User: The target is a bacterial cytidyltransferase.

Target sequence: MKVICMIPARLGSQRLRQKNLRTINGVPLFALAVRKALAAGVFDEVWANTESDELGRLALSEGALFHKRPEKLADNAATSEDFVYEFLTHHQCDYVVQLHSIAPLLSAGEINGFTQFLAESGCDTLLSVEEIILECLFDGSPVNFTFDRKENSQDLKPVSKIAWSITGWKRETYIKAYESGGCGTYSGVVKSFPLQKYSAHVIKTEEDLMIAETLYSLHRGQT

Starting minibinder sequence: MTPEEKMEKIREMAEEVIEKGPENLREMIRELLEVRRRMRRTGGGTPEDIKRNAILVDEIAAHGEDGALFLRYEIPKLERLERELQ

Structure prediction before any mutation:
Amino acid sequence: MKVICMIPARLGSQRLRQKNLRTINGVPLFALAVRKALAAGVFDEVWANTESDELGRLALSEGALFHKRPEKLADNAATSEDFVYEFLTHHQCDYVVQLHSIAPLLSAGEINGFTQFLAESGCDTLLSVEEIILECLFDGSPVNFTFDRKENSQDLKPVSKIAWSITGWKRETYIKAYESGGCGTYSGVVKSFPLQKYSAHVIKTEEDLMIAETLYSLHRGQT
Amino acid sequence: MTPEEKMEKIREMAEEVIEKGPENLREMIRELLEVRRRMRRTGGGTPEDIKRNAILVDEIAAHGEDGALFLRYEIPKLERLERELQ
């Protein structure tokens, strides 16, 4: 069984300037993602998937491999499904794990456990989630409770929010779904994997980066 | 091989792997292997085993280069051999 990691990145980011090169304690987010993927000890190969030679060289310097993404798959019109499909057609594996750099608090041990669950649970797609154990409404209607009674929080069924920080696919199932004109992202049997609370934090803004840096310092301690 | 002979071989292989690891991590490595066996038997693991696996992997990886190399090469090799015997 062959399991590979793909770390997607592009140099241009609309919300946070050059997000993949922003740092936590002097380490670029992209380099941190590569380091964690290698430290997880579960991947046969770790690949950067990027159009940027700069990000590719950074990945190589950290001990990962470089998949040069075609430029047409790096513009704003390309979908994530397109560049995942293109990657999978060039790399043989049983499973691929997409790891984003925007969740720096996701640990190597969580990546390890996610990858094992992907391989063992009989799923084709594994989505990382944050579990919300509170009353949730959708368009004014209850999702995980009823207006008939107030329940204790511990008796609520959680609602899962997809984090997108780490995602897993069975290669064959993804490719077949994509080529048939279907949805590769939610292909086959879909399951979810709950992350620890802070591990689900993603960086989209300057404020998110400040929060992540603060939490990273508390968990890692200071040298 | 009988089921008993398979179990004994699995135990022997696991102890050989544990002896290759850093002496101060041997108990953590032994626990990790048991947690990961439960995760395989339960189709990916219970929430408690998933959490414990993450903690043990993080601790072993943080031990430095010896721990990280052990996770990357020795444990996957053992787990592959264990699956082939079962």

Advisor: All structures here are computed, and any change in binding is a prediction rather than a measurement.

User: What does R40→Y/D58→E do to the binder?

Advisor: Predicted affinity decreases sharply, and the variant has no reliable pose. In the starting design, R40 in helix 2 rests against the target's E120, while D58 in helix 3 hydrogen-bonds to the target's S107 and G109 backbone. Glutamate keeps the charge but may overshoot those partners, and tyrosine removes a positive charge beside E120. Either could be responsible.

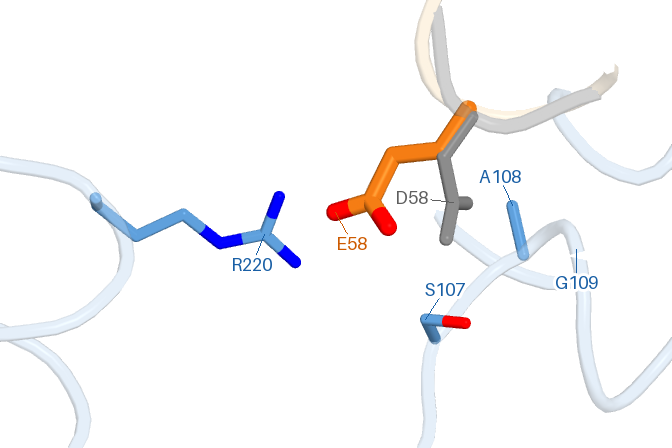
D58→E overlaid on the earlier pose near S107, A108 and G109, with the old side chain gray, the new one orange and target residues blue. These views use one predicted model apiece and draw its polar contacts as dashes; some don't hold up in repeat predictions, and the text doesn't count them.

User: And N53→E/V57→E/D58→N, all in helix 3?

Advisor: This variant is predicted to bind much worse than the starting design, with no convincing placement. Binder N53 normally hydrogen-bonds to target N112, and V57 lies against target G109 and N112. Glutamates there may be costly to bury, while asparagine at 58 gives up a charged hydrogen-bond acceptor.

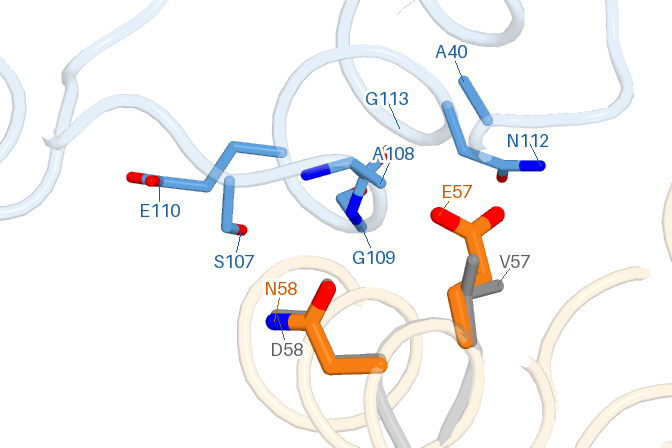
D58→N and V57→E overlaid on the earlier pose near target S107, G109 and N112.

User: What about R36→Q in helix 2 with A61→L in helix 3?

Advisor: Predicted binding is improved, making this the best design so far. Glutamine keeps the arginine's hydrogen bond to target N112, and rests against target Q116 instead of hydrogen-bonding to it. Leucine packs against target A39, which alanine only grazed. That extra nonpolar contact may help, though the two mutations cannot be judged separately.

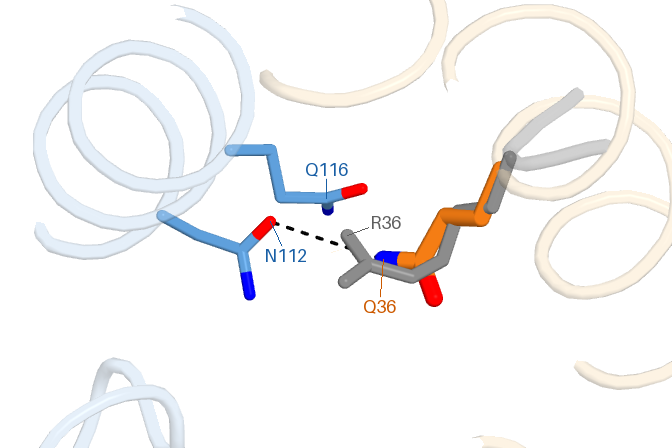
R36→Q beside target N112 and Q116.

User: From there, how does Q36→K/N53→H/R83→P fare?

Advisor: It is predicted to destabilize the complex severely, leaving no dependable pose. Both binder amides that hydrogen-bond to target N112 are replaced, and R83's salt bridge to target E120 is no longer possible. Proline may also distort the end of helix 4.

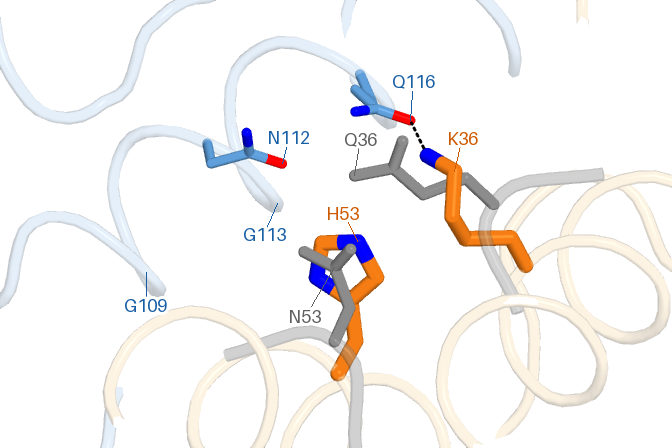
N53→H and Q36→K near target N112 and Q116.

User: What happens with G45→D/D58→E/L61→M?

Advisor: Predicted affinity decreases steeply, and the binding position becomes uncertain. Binder G45 sits in a loop that skims target F117, where a charge may be unwelcome, and methionine replaces the leucine against target A39. D58→E appears in a second poor variant, which suggests that length matters near target S107, without proving it.

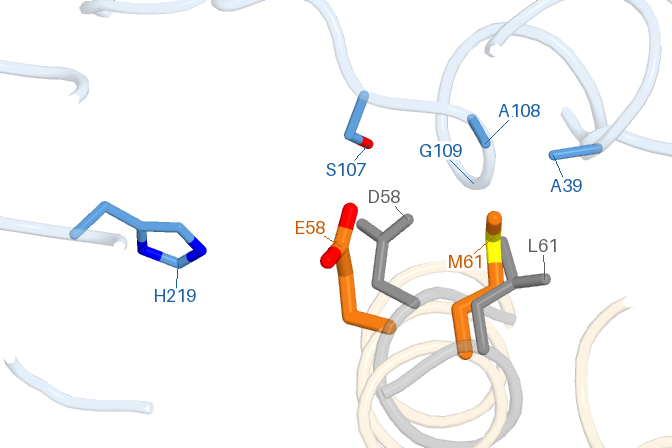
D58→E and L61→M overlaid on the earlier pose near target S107, G109 and A39.

User: And K51→A/L61→A/P76→G?

Advisor: The variant is predicted to bind worse than the best design so far. Alanine at 61 again only grazes target A39. The faint contacts of binder K51 with target Q196 and binder P76 with target G41 disappear, though D58 gains a hydrogen bond to the target's A108 backbone. Lost packing at 61 is a plausible cause, and glycine may also loosen helix 4.

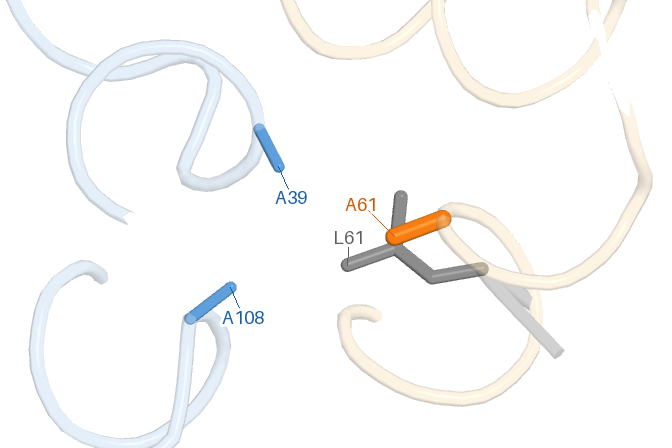
L61→A near target A39 and A108.

User: How about N53→E with R72→L in helix 4?

Advisor: Predicted binding is greatly reduced, and no clear pose emerges. Binder R72 had lain against target L38, so leucine might seem suitable, but it has less reach and no charge. Meanwhile, glutamate at 53 cannot donate a hydrogen bond to target N112 as asparagine can. Either loss could matter.

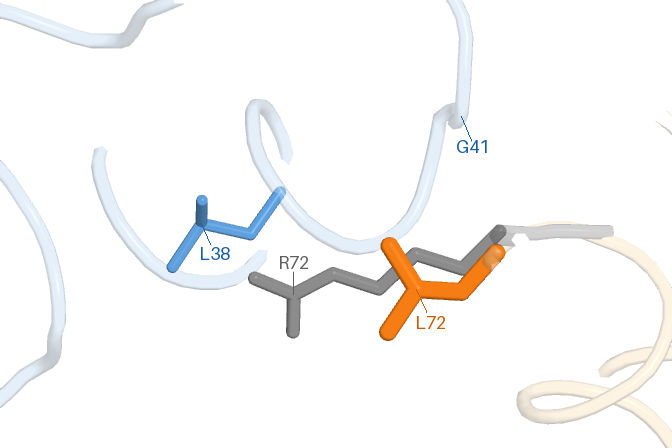
R72→L overlaid on the earlier pose near target L38 and G41.

User: What does L61→N/P76→R/R83→W do?

Advisor: Predicted affinity increases, and this becomes the best design so far. N61 still packs against target A39 and adds a hydrogen bond to its backbone. Where proline brushed target G41, R76 lies against target V42 and forms a salt bridge with target D44. W83 trades the salt bridge to target E120 for packing on it and target M1. Elsewhere, binder E79 gains a hydrogen bond to target Q116 as Q36 loses its packing there. Helix 4 probably benefits from losing a proline, but no one mutation can take the credit.

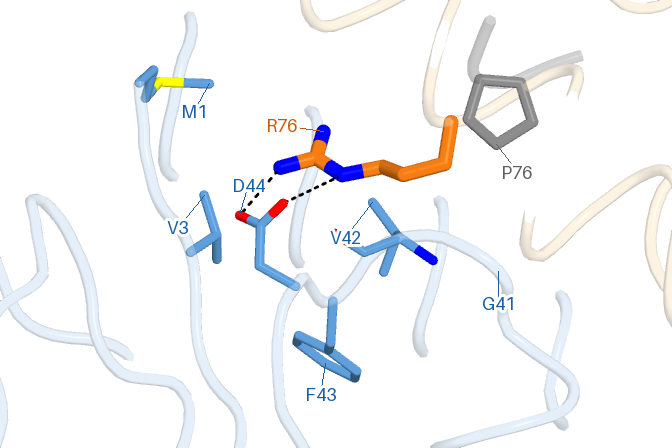
P76→R beside target G41, V42 and D44.

User: Building on that, what about G44→N/L71→S/R80→Y?

Advisor: It is predicted to bind far worse, and cannot be placed reliably. Tyrosine removes the salt bridge from binder R80, in helix 4, to target D44. The binder's loop residue G44 and helix 4 residue L71 had only light contact, with target F117 and E120 and with target A39 and G41 respectively, so their role may lie in shaping the binder.

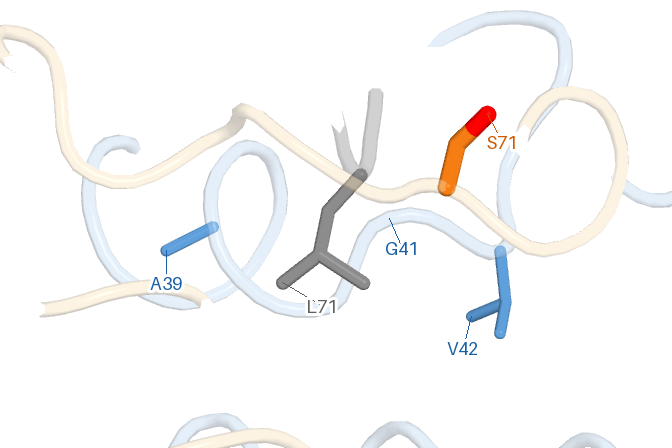
L71→S near target A39, G41 and V42.

User: And V57→Y/R72→W?

Advisor: Predicted binding is reduced. Tyrosine keeps valine's contacts, extends to target A39, A40 and A108, and hydrogen-bonds to the backbone of A39 and A40. However, W72 loses arginine's contact with target L38, binder N61 stops packing on target A39, and binder M39 and E79 lose interactions with target Q116, although Q36 regains one. The larger rings may gain contacts at their neighbors' expense.

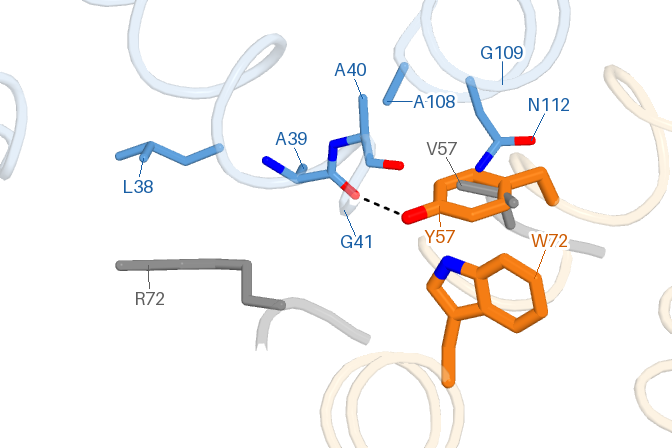
V57→Y and R72→W near target L38, A39, A40 and G109.

User: What does G44→Y do alone in the binder's loop?

Advisor: Predicted affinity decreases sharply. Like glycine, tyrosine only skims target F117 and E120, and binder M39 loses its packing on target Q116. These small changes do not explain so large a drop. The loop may need a backbone shape that glycine adopts most easily.

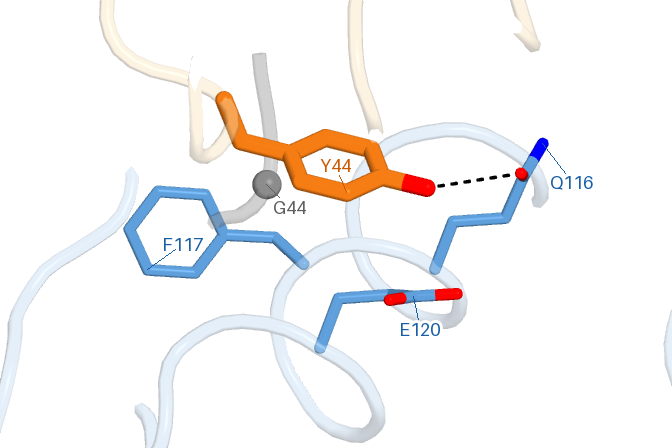
G44→Y near target Q116, F117 and E120.

User: And G44→W?

Advisor: This too is predicted to destabilize the complex greatly. Tryptophan does pack against target Q116, F117 and E120. Binder R40 gains a hydrogen bond to Q116 and a salt bridge to E120, and binder K51 settles against target Q196. But binder M39 again leaves Q116, and binder I50 leaves F117. Together with the asparagine and tyrosine variants, this suggests that a side chain at 44 disturbs the loop or the nearby packing.

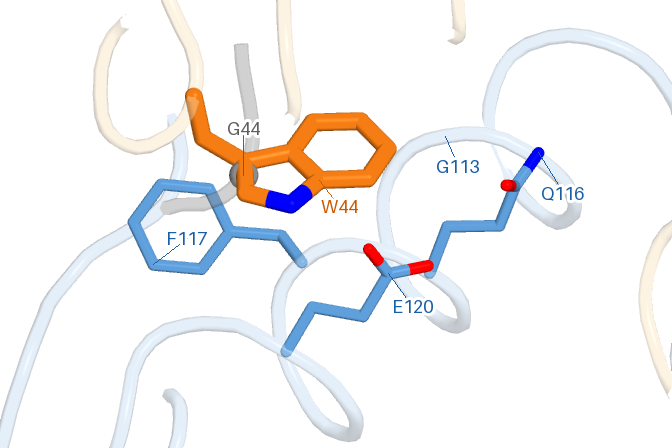
G44→W near target Q116, F117 and E120.

User: How does A54→M/D58→M/E79→A fare?

Advisor: Predicted binding is strongly reduced, with no trustworthy pose. Binder A54, in helix 3, lies against target G109 and E110, where methionine may not fit. Methionine at 58 cannot reproduce aspartate's hydrogen bonds to target S107 and G109, and alanine at 79 cannot make the one to target Q116.

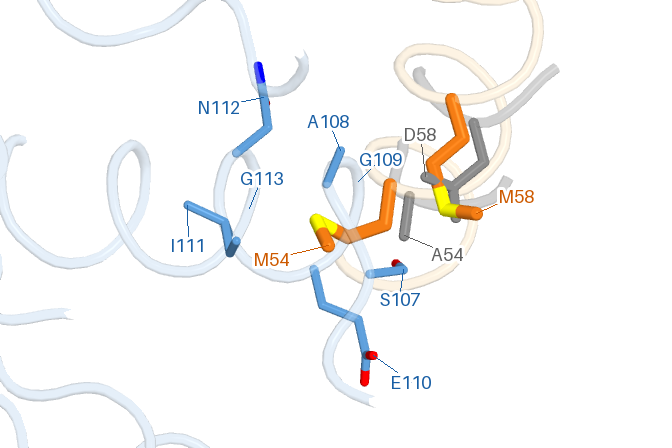
A54→M and D58→M overlaid on the earlier pose near target S107, G109 and E110.

User: What about D58→T/N61→F/R76→E?

Advisor: The variant is predicted to bind much worse, and its placement is unclear. Glutamate at 76 would face target D44 with a like charge, replacing a salt bridge. Phenylalanine cannot make asparagine's hydrogen bond to the target's A39 backbone, and threonine probably substitutes poorly for aspartate at target S107 and G109.

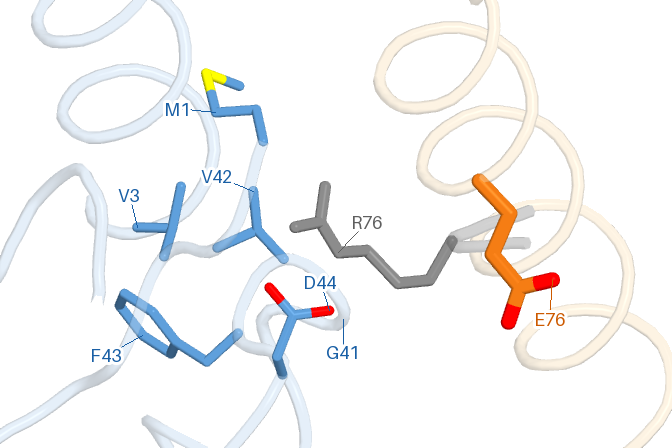
R76→E overlaid on the earlier pose near target V42 and D44.

User: And E79→V, in helix 4?

Advisor: Predicted affinity increases, so this is now the best design so far. Valine gives up the hydrogen bond to target Q116 and only brushes it. Its neighbors gain, however: R76 packs against target G41, R80 hydrogen-bonds to the target's V42 backbone, and W83 reaches target V3. A shorter, uncharged side chain may let helix 4 settle more closely.

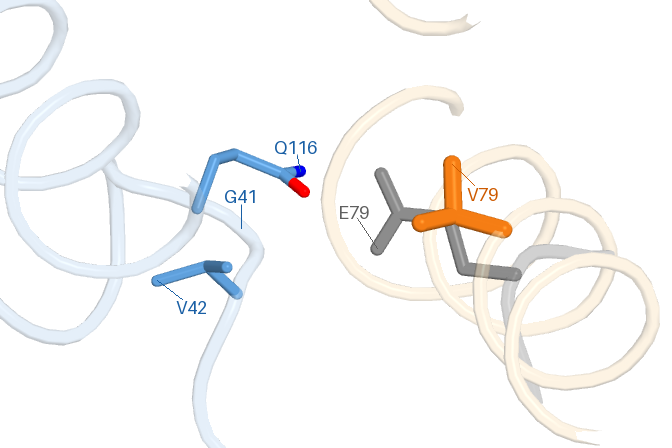
E79→V near target G41, V42 and Q116.

User: What does A54→E/R72→E do?

Advisor: Predicted affinity decreases steeply, and no reliable pose remains. Glutamate at 54 would put bulk and negative charge against target G109 and E110, while glutamate at 72 reverses the charge of the residue lying on target L38. Their effects cannot be separated.

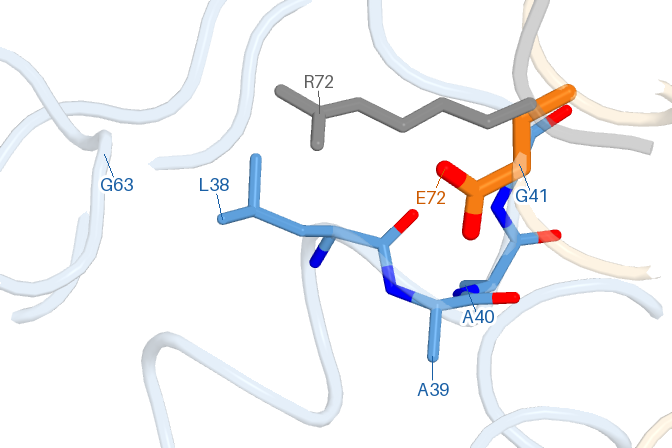
R72→E overlaid on the earlier pose near target L38 and G41.

User: Which design is best overall, and what does this target want?

Advisor: The best carries R36→Q/A61→N/P76→R/E79→V/R83→W. It is predicted to bind far better than the starting design, with a confidently modelled interface.

Final sequence: MTPEEKMEKIREMAEEVIEKGPENLREMIRELLEVQRRMRRTGGGTPEDIKRNAILVDEINAHGEDGALFLRYEIRKLVRLEWELQ

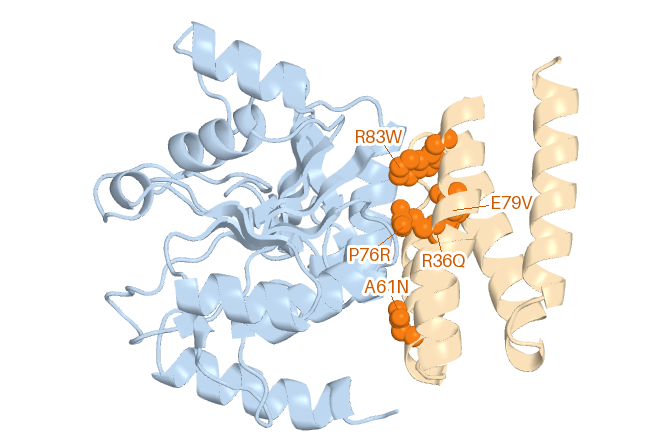
The final complex, with the target pale blue, the binder pale orange and side chains that differ from the start as orange spheres.

In helix 3, the predictions favor compact A54 and V57 against target G109, D58 hydrogen-bonding to target S107 and the G109 backbone, and N61 bonding to the target's A39 backbone. Binder I50 supplies nonpolar packing on target F117 and F193. The amides of binder N53 and Q36 pair with target N112, and binder R40 rests on target E120.

In helix 4, they favor arginines at 76 and 80 for target D44 and the neighboring loop, R72 against target L38, and a small, uncharged valine at 79. Binder W83 provides a broad ring against target M1, V3, Q116 and A119, and hydrogen-bonds to Q116 and E120.

The predictions argue most directly against bulky replacements for the binder's G44. They also disfavor changing D58, N53 or R72, enlarging 54 or 57, and placing negative charge opposite target D44, though that evidence comes from combined mutations. An added contact is not enough by itself, and seems to help most when the surrounding packing survives.